# Side-chain requirements for a nanobody against an actinomycete UspA domain

A binder to this site on a UspA domain-containing protein from Actinomycetes faces a mixed surface, where nonpolar helical side chains lie beside charged and polar groups that are costly to remove from water. All structures and outcomes here are computed predictions without experimental confirmation.

Target sequence: MNGAFESTVERFGPPRHHTGRAILAGVDGSDTAMRAAAFAFGMARREGGRLIVAFVCRPSLGPAVAATVELDTAARLYEELREQIRAAAEELEVPVSFLKTFGDPYTALRDTADRSQVDTVVVGASQQAGHRFAGSVATKLIRTGHWPVLVVP

Starting nanobody: QVQLVESGGGLVQPGGSLRLSCAASGFTFRLYPFNWVRQPPGKGLEWVSGIRAYDGRTVYADSVEGRFTIIRDNDKKMVYLQMTSLKTEDTAVYYCAKDVNLLLDPKRPRREHEGQGTQVTVSS

Computed backbone of the complex, before any changes:
Amino acid sequence: MNGAFESTVERFGPPRHHTGRAILAGVDGSDTAMRAAAFAFGMARREGGRLIVAFVCRPSLGPAVAATVELDTAARLYEELREQIRAAAEELEVPVSFLKTFGDPYTALRDTADRSQVDTVVVGASQQAGHRFAGSVATKLIRTGHWPVLVVP
Amino acid sequence: QVQLVESGGGLVQPGGSLRLSCAASGFTFRLYPFNWVRQPPGKGLEWVSGIRAYDGRTVYADSVEGRFTIIRDNDKKMVYLQMTSLKTEDTAVYYCAKDVNLLLDPKRPRREHEGQGTQVTVSS
């Protein structure tokens, strides 16, 4: 098994054959992650670049029944997000790679960003106790220091 | 099954007010933007207003801006259209529509619908 277990990649929007800027955003269906993705779409559009959108599924460590429910829920969410990402890519004419991958969100995003040689990583701010900060994934990506990290509130 | 059920239409005099409701089910409501579209008698679908999912930003057709307000309630899975200062040209069947344009480009609103609509008639 690879570290991302049965990962998939789909491409949407126009084909691009250039070395324009590459932007990575992670999504999980939360409002903050979706705001970050929307911001990343705008950046890619304005810069004539491409966008990589990663949906990271965490493997369950619980009983098989609980793991089955978690996978079914994640599959449904993935399909709904895929439809929206596809439509946005086509509407905004932004080349998009949409990845379903598995594992720890930080590790998955780091590895994706390195493999795709992205220029920027865009992540959502977390909400905690009524105010916004960078979440632990954002903090780890910043500390890794391989890319500019944009934290969207 | 995706279902959108519109209600709240009726007969109203020019200058009056009306609030339309749209009950949604069969999908993860908070992920989707929504539009109101309308079909005047003998004409095609006309986009009225839209509301985005992630930040709730609203956009309006020029003909209704300042008079209509689109509202969403994610907890109740409802979309509303508050209409004021109604004119006879607002007479139409109004439809609520789920959109897939979740991001920052309102210039290409979709003109599709899933429900049966609700009739609004503005007449003296």
């Amino acid at each position: 098994m690879n570290g991302a277990f049965e990962s998939t990649v789909e491409r949407f929007g126009p084909p691009r054959h250039h070395t324009g800027r590459a932007i990575l955003a992670g999504v999980d269906g939360s409002d903050t992650a979706m705001r970050a993705a929307a911001f990343a779409f705008g950046m890619a559009r304005r810069e004539g670049g491409r966008l990589i959108v990663a949906f990271v599924c965490r493997p369950s460590l619980g009983p098989a029944v609980a793991a089955t429910v978690e996978l079914d829920t994640a599959a449904r969410l993935y399909e709904e997000l895929r439809e929206q990402i596809r439509a946005a890519a086509e509407e905004l004419e932004v080349p998009v790679s949409f990845l379903k991958t598995f594992g720890d969100p930080y590790t998955a995003l780091r590895d994706t960003a390195d493999r795709s040689q992205v220029d920027t990583v865009v992540v959502g701010a977390s909400q905690q106790a009524g105010h916004r900060f960078a979440g632990s994934v954002a903090t780890k990506l910043i500390r890794t220091g391989h890319w500019p990290v944009l934290v969207v509130p | 099954q995706v279902q959108l059920v519109e209600s709240g239409g009726g007969l109203v005099q020019p200058g009056g007010s009306l609030r339309l409701s749209c009950a949604a089910s069969g999908f993860t409501f908070r992920l989707y933007p929504f539009n109101w579209v309308r079909q005047p008698p003998g004409k095609g679908l006309e986009w009225v207003s839209g509301i985005r999912a992630y930040d709730g930003r609203t956009v309006y057709a020029d003909s209704v801006e300042g008079r209509f307000t689109i509202i969403r309630d994610n907890d109740k899975k409802m979309v509303y259209l508050q209409m004021t200062s109604l004119k006879t040209e607002d007479t139409a069947v109004y439809y609520c529509a789920k959109d897939v344009n979740l991001l920052l480009d309102p210039k290409r609103p979709r003109r599709e619908h899933e429900g049966q609509g609700t009739q609004v008639t503005v007449s003296s």

Numbering is sequential along each chain and follows no antibody scheme. Each mutant is made from, and compared with, the working design, meaning the best so far.

## Leu102Phe and Leu104Ile

In the nanobody's third binding loop, CDR3, Leu102 touches target Met34, while Leu104 has no consistent partner. Together, Leu102Phe and Leu104Ile are predicted to be highly beneficial for binding, and both are kept.

Phe102 reaches target Met34, Ala37, Ala38, Phe41, Gln84, Ile85 and Ala88, and binder Asn101 also meets Ala88. The ring probably fills a nonpolar groove between two helices. Ile104 makes no lasting contact, although its contribution cannot be excluded.

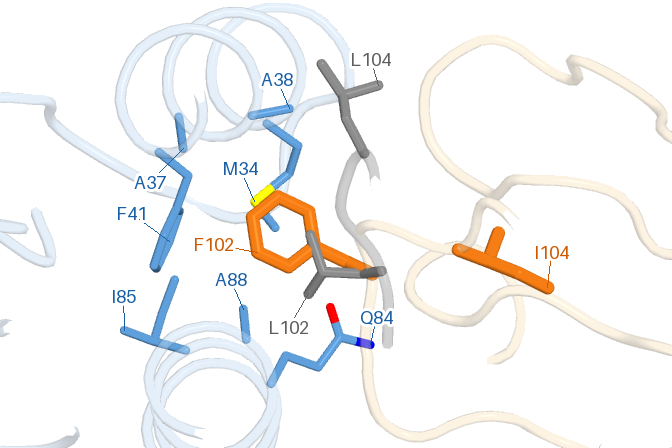
Leu102Phe and Leu104Ile, with old side chains gray, new ones orange, and target residues including Met34, Phe41 and Ile85 blue. Throughout, dashed lines are the polar contacts of just the one model drawn; the text follows the consensus of the predictions, so the two can differ.

## Phe27Met and Phe102Thr

Binder Phe27, in CDR1, grazes target Glu80, and Phe102 occupies the groove. With Phe27Met and Phe102Thr, predicted recognition of the target is far poorer. No reliable binding arrangement emerges. Small, polar threonine may leave the groove unfilled, but either mutation could be responsible.

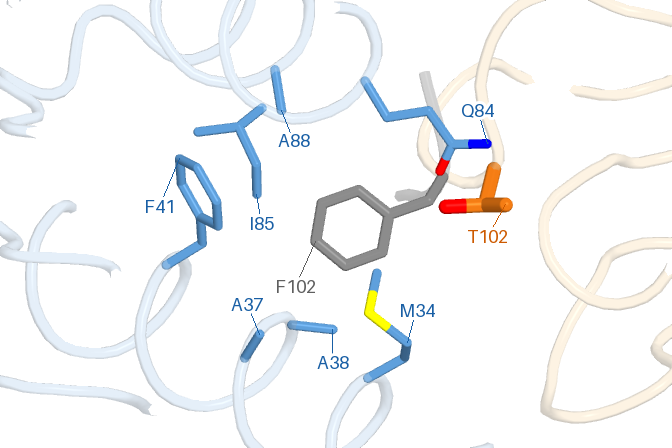
Phe102Thr beside target Met34, Phe41 and Ile85.

## Thr28Lys and Phe102Met

Thr28Lys replaces a binder side chain that hydrogen-bonds to target Glu80, while Phe102Met replaces the ring in the groove. After these mutations, the expected affinity is much lower. The nanobody's placement becomes uncertain. Flexible methionine may substitute poorly for a rigid ring, and losing the threonine hydroxyl could also matter.

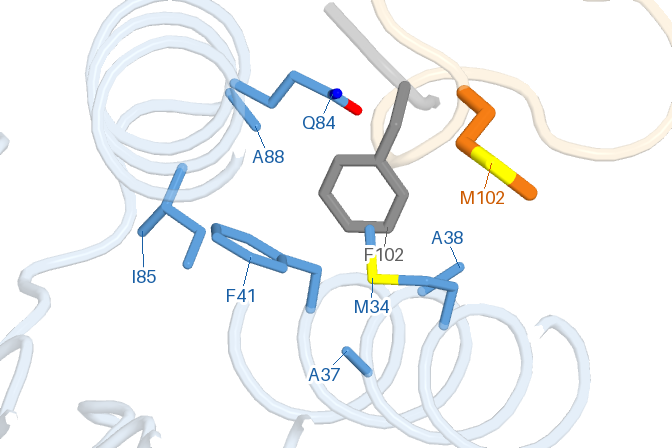
Phe102Met among target Met34, Ala38, Phe41 and Ile85.

## Tyr54Trp

Binder Tyr54, in CDR2, rests against target Asp31, Met34, Arg35 and Ala38. With Tyr54Trp, affinity is predicted to decrease. Tryptophan keeps the other contacts but loses Asp31, suggesting that its bulkier ring fits the start of this helix less well.

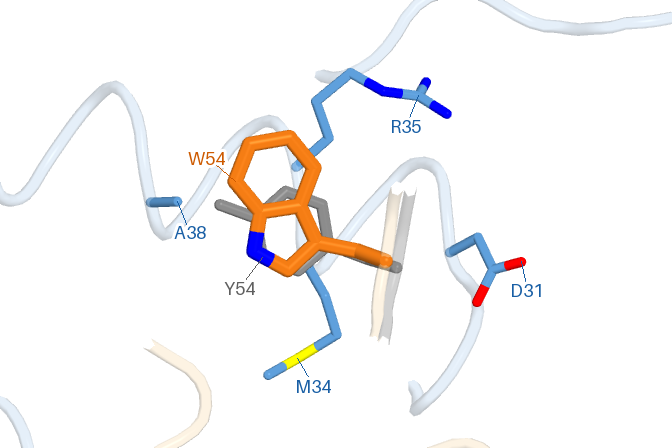
Tyr54Trp with target Asp31, Met34, Arg35 and Ala38.

## Leu103Arg

Binder Leu103 lies against target Ala38, Phe41, Ala88 and Leu92. Leu103Arg produces much weaker modelled binding. The complex is too uncertain to assign contacts, but this nonpolar patch probably offers nothing to compensate for burying a charge.

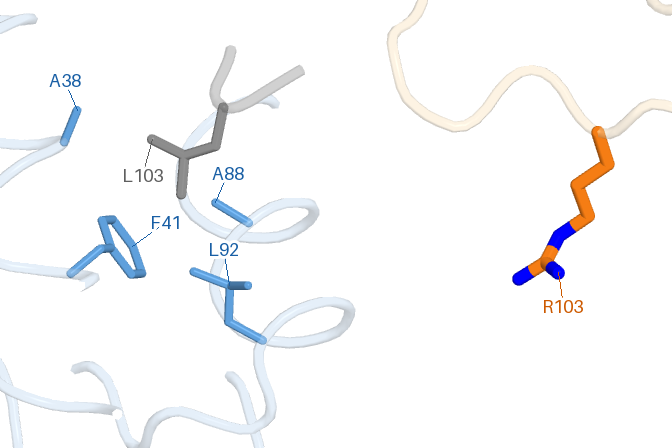
Leu103Arg, overlaid on the working design's pose, with target Ala38, Phe41, Ala88 and Leu92.

## Arg110Tyr

Binder Arg110, late in CDR3, only brushes target Glu91. The computed interface of Arg110Tyr is far worse than that of the working design. No dependable pose remains, which so marginal a contact does not explain. Arginine may provide longer-range attraction or support the loop's shape.

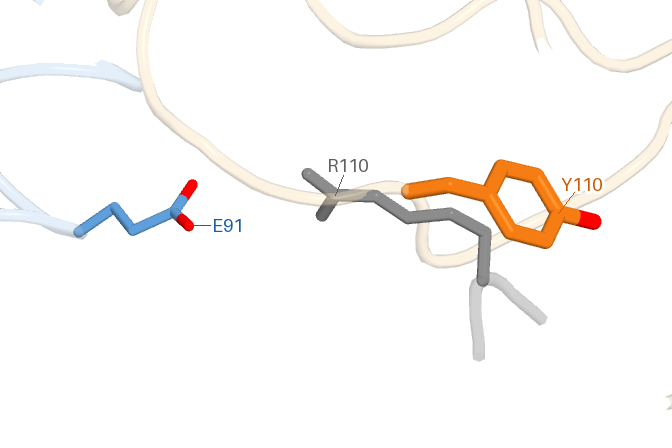
Arg110Tyr, overlaid on the working design's pose, near target Glu91.

## Val100Ala

Binder Val100, early in CDR3, contacts target Ala87. Val100Ala is predicted to harm binding. Alanine scarcely reaches target Gln84 and Ala87, and binder Leu31 loses contact with target Glu80. The reduced packing apparently outweighs a new hydrogen bond between the binder's Phe102 backbone and target Gln84.

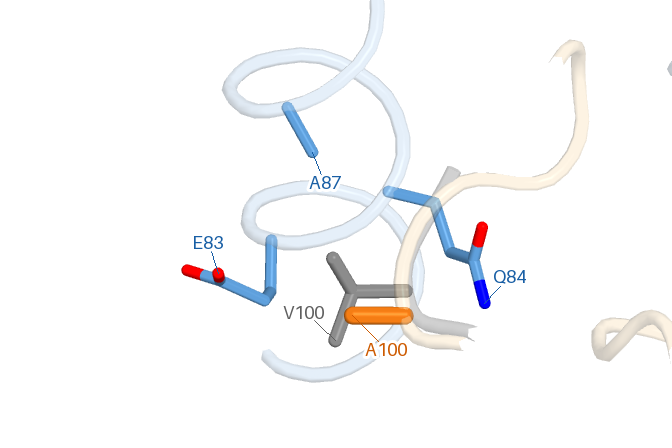
Val100Ala with target Glu83, Gln84 and Ala87.

## Leu31Tyr

Binder Leu31, in CDR1, nestles among target Gly29, Leu77, Glu80 and Leu81, and its backbone hydrogen-bonds to Gln84. In the Leu31Tyr mutant, modelled recognition is far poorer.

The nanobody shifts, placing tyrosine against target Glu79 and Glu83. Despite new CDR3 contacts, binder Tyr32 loses its hydrogen bond to target Glu80, and binder Tyr54 leaves target Asp31 and Met34. The original recess is probably too small for tyrosine.

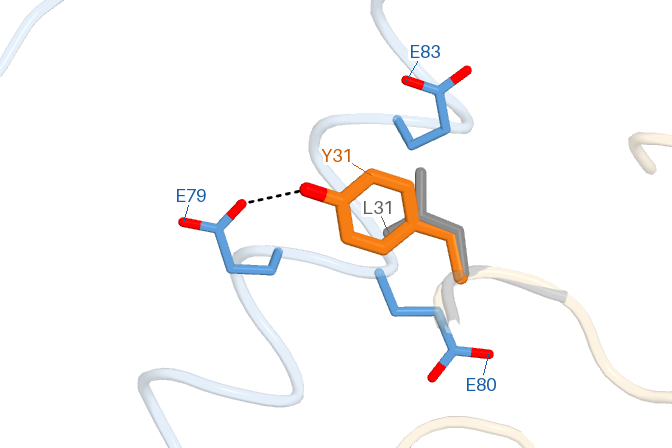
Leu31Tyr, with the old binder overlaid on the new pose, near target Glu79, Glu80 and Glu83.

## Phe27Asn and Arg30Tyr

Binder Phe27 lightly touches target Glu80, and binder Arg30 hydrogen-bonds to the backbone of target Gly29. With Phe27Asn and Arg30Tyr, affinity is expected to fall sharply. The binding geometry is unresolved. Losing the hydrogen bond or phenylalanine's possible support of CDR1 could account for this, but the effects are not separated.

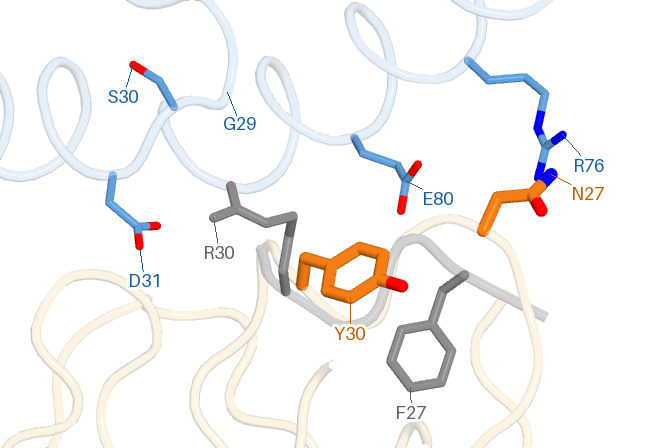
Phe27Asn and Arg30Tyr, overlaid on the working design's pose, with target Gly29, Asp31 and Glu80.

## Asp105Gly

Binder Asp105, in CDR3, has no persistent target contact. Asp105Gly yields tighter predicted binding and joins the working design.

Glycine also lacks a partner, but other contacts rearrange. Binder Asn101 trades target Ala88 for packing and a hydrogen bond at Gln84, and binder Leu31 gains target Met34. Binder Val100 and Phe102 lose target Ala87 and Ala38, respectively. Glycine may let the loop settle differently, and it removes a negative charge that lies near target Glu91 in the starting complex.

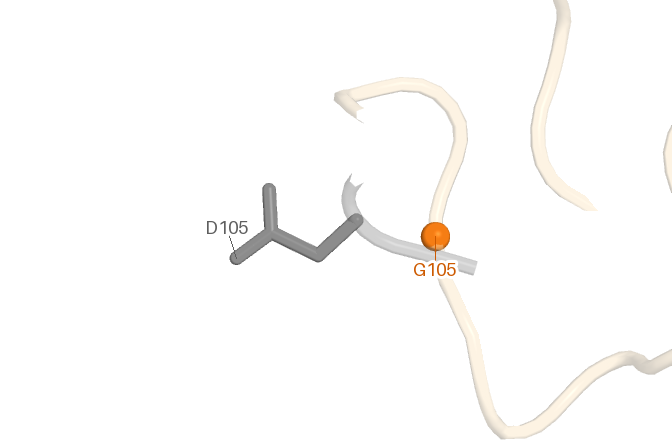
Asp105Gly, with no target residue close enough to draw.

## Thr28Val and Arg30Lys

Binder Thr28 hydrogen-bonds to target Glu80 through both side chain and backbone, while binder Arg30 bonds to target Gly29 and forms a salt bridge with Asp31. With Thr28Val and Arg30Lys, the computed interface is about equal to that of the working design, which stays unchanged.

Valine keeps the backbone bond and lies against target Arg76, Leu77 and Glu80. Lysine retains the Gly29 bond without the salt bridge and packs against that glycine, which binder Leu31 no longer touches. New packing may offset the lost polar interactions.

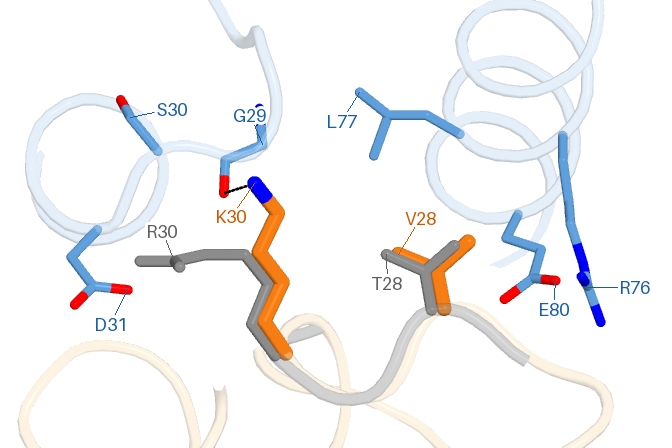
Thr28Val and Arg30Lys with target Gly29, Asp31, Arg76, Leu77 and Glu80.

## Asn101Ser

Binder Asn101 contacts target Gln84 and hydrogen-bonds to its backbone. Asn101Ser is predicted to benefit binding and is carried forward. Serine preserves both interactions, and binder Arg110 gains a salt bridge to target Glu91. Making the same bond with a shorter side chain may seat CDR3 more favorably.

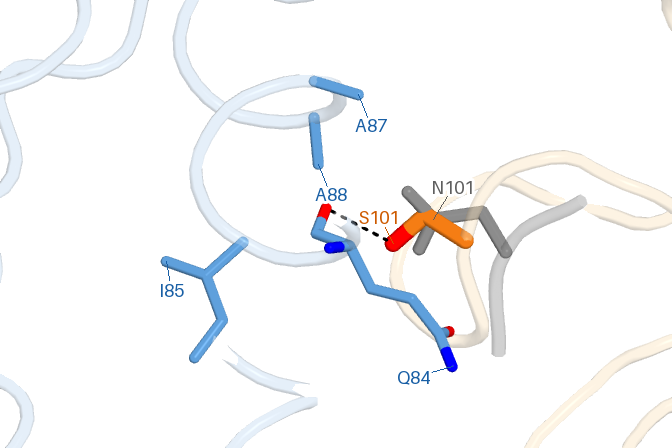
Asn101Ser with target Gln84, Ile85, Ala87 and Ala88.

## Ser101Lys and Leu103Phe

Binder Ser101 bonds to target Gln84, and binder Leu103 touches target Ala38, Phe41, Ile85 and Ala88. With Ser101Lys and Leu103Phe, predicted recognition is much poorer. The nanobody cannot be placed with confidence. Both mutations add bulk close to the helices, so either might crowd the interface.

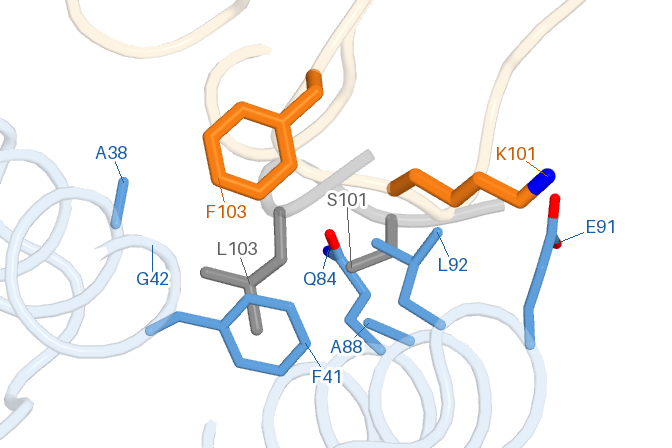
Ser101Lys and Leu103Phe, overlaid on the working design's pose, with target Ala38, Phe41, Gln84 and Ala88.

## Leu31Ile and Lys107Arg

Binder Leu31 now contacts target Met34, Leu77, Glu80 and Leu81, whereas Lys107 in CDR3 has no regular partner. After Leu31Ile and Lys107Arg, the modelled affinity is higher, and both are retained.

Isoleucine keeps those contacts and the backbone bond to target Gln84, while adding packing against Gly29 and Gln84. Binder Arg107 remains unengaged, but its neighbor Arg108 gains a salt bridge to target Glu91. Isoleucine's branching may suit the recess better, although an indirect effect of Arg107 is also possible.

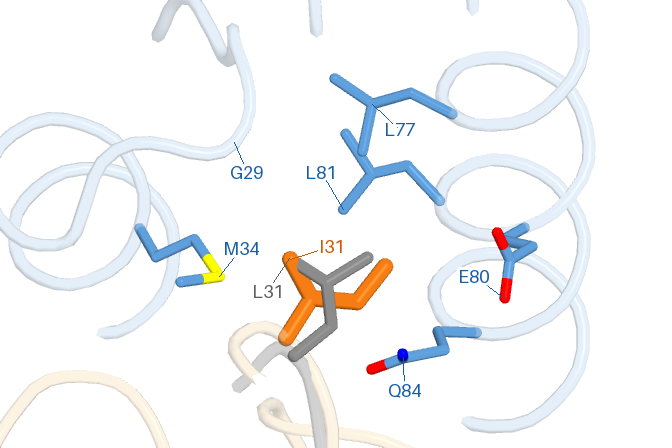
Leu31Ile with target Gly29, Met34, Leu77, Glu80, Leu81 and Gln84.

## Ile31Leu and Ser101Asn

Binder Ile31 fills the recess beside target Leu77 and Leu81, and binder Ser101 bonds to target Gln84. With the reversions Ile31Leu and Ser101Asn, affinity is expected to decrease, so neither is kept.

Both hydrogen bonds to Gln84 survive, but leucine no longer packs against that residue, and binder Phe102 loses target Ala37. Because Arg107 is present in both designs, the comparison supports Ile31 and Ser101 as a pair without dividing the credit.

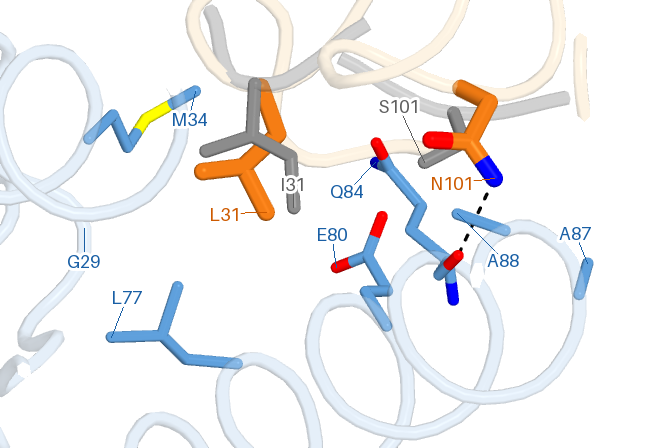
Ile31Leu and Ser101Asn with target Met34, Leu77, Glu80 and Gln84.

## The resulting nanobody and its interface

The best design overall carries Leu31Ile, Asn101Ser, Leu102Phe, Leu104Ile, Asp105Gly and Lys107Arg. Its interface is confidently modelled, and its predicted binding is far better than that of the starting nanobody.

Final sequence: QVQLVESGGGLVQPGGSLRLSCAASGFTFRIYPFNWVRQPPGKGLEWVSGIRAYDGRTVYADSVEGRFTIIRDNDKKMVYLQMTSLKTEDTAVYYCAKDVSFLIGPRRPRREHEGQGTQVTVSS

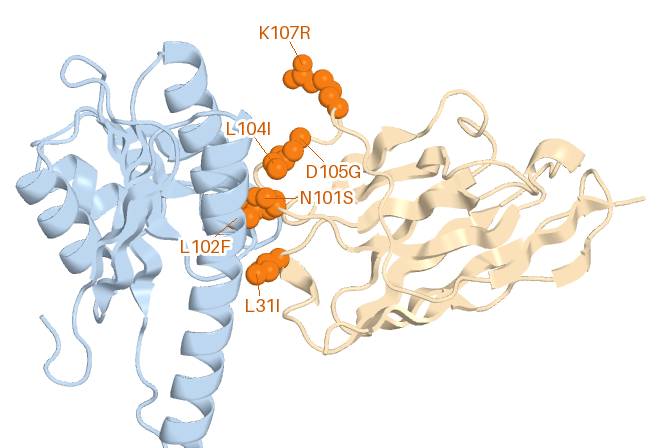
The final complex, with the target pale blue, the binder pale orange, and side chains that differ from the start as orange spheres.

The predictions favor a closely fitted nonpolar core. Aromatic Phe102 of the binder meets target Met34, Ala37 and Leu81, aliphatic Leu103 covers target Ala38, Phe41, Ile85 and Ala88, and compact Ile31 sits beside target Leu77 and Leu81. At binder position 54, tyrosine is preferred to tryptophan.

Around this core, they favor a small hydrogen-bond donor at binder position 101 and glycine over aspartate at 105. Binder Thr28 and Tyr32 bond to target Glu80, Arg30 to target Gly29, and Arg108 and Arg110 pair with target Glu91. Valine at 28 and lysine at 30 are tolerated together.

The binder changes to avoid, according to the predictions, are tyrosine at 31 or 110, arginine at 103, and alanine at 100. Removing the ring at 27 or 102, or adding bulk through lysine at 101 or phenylalanine at 103, is also suspect, although that evidence comes only from paired mutations.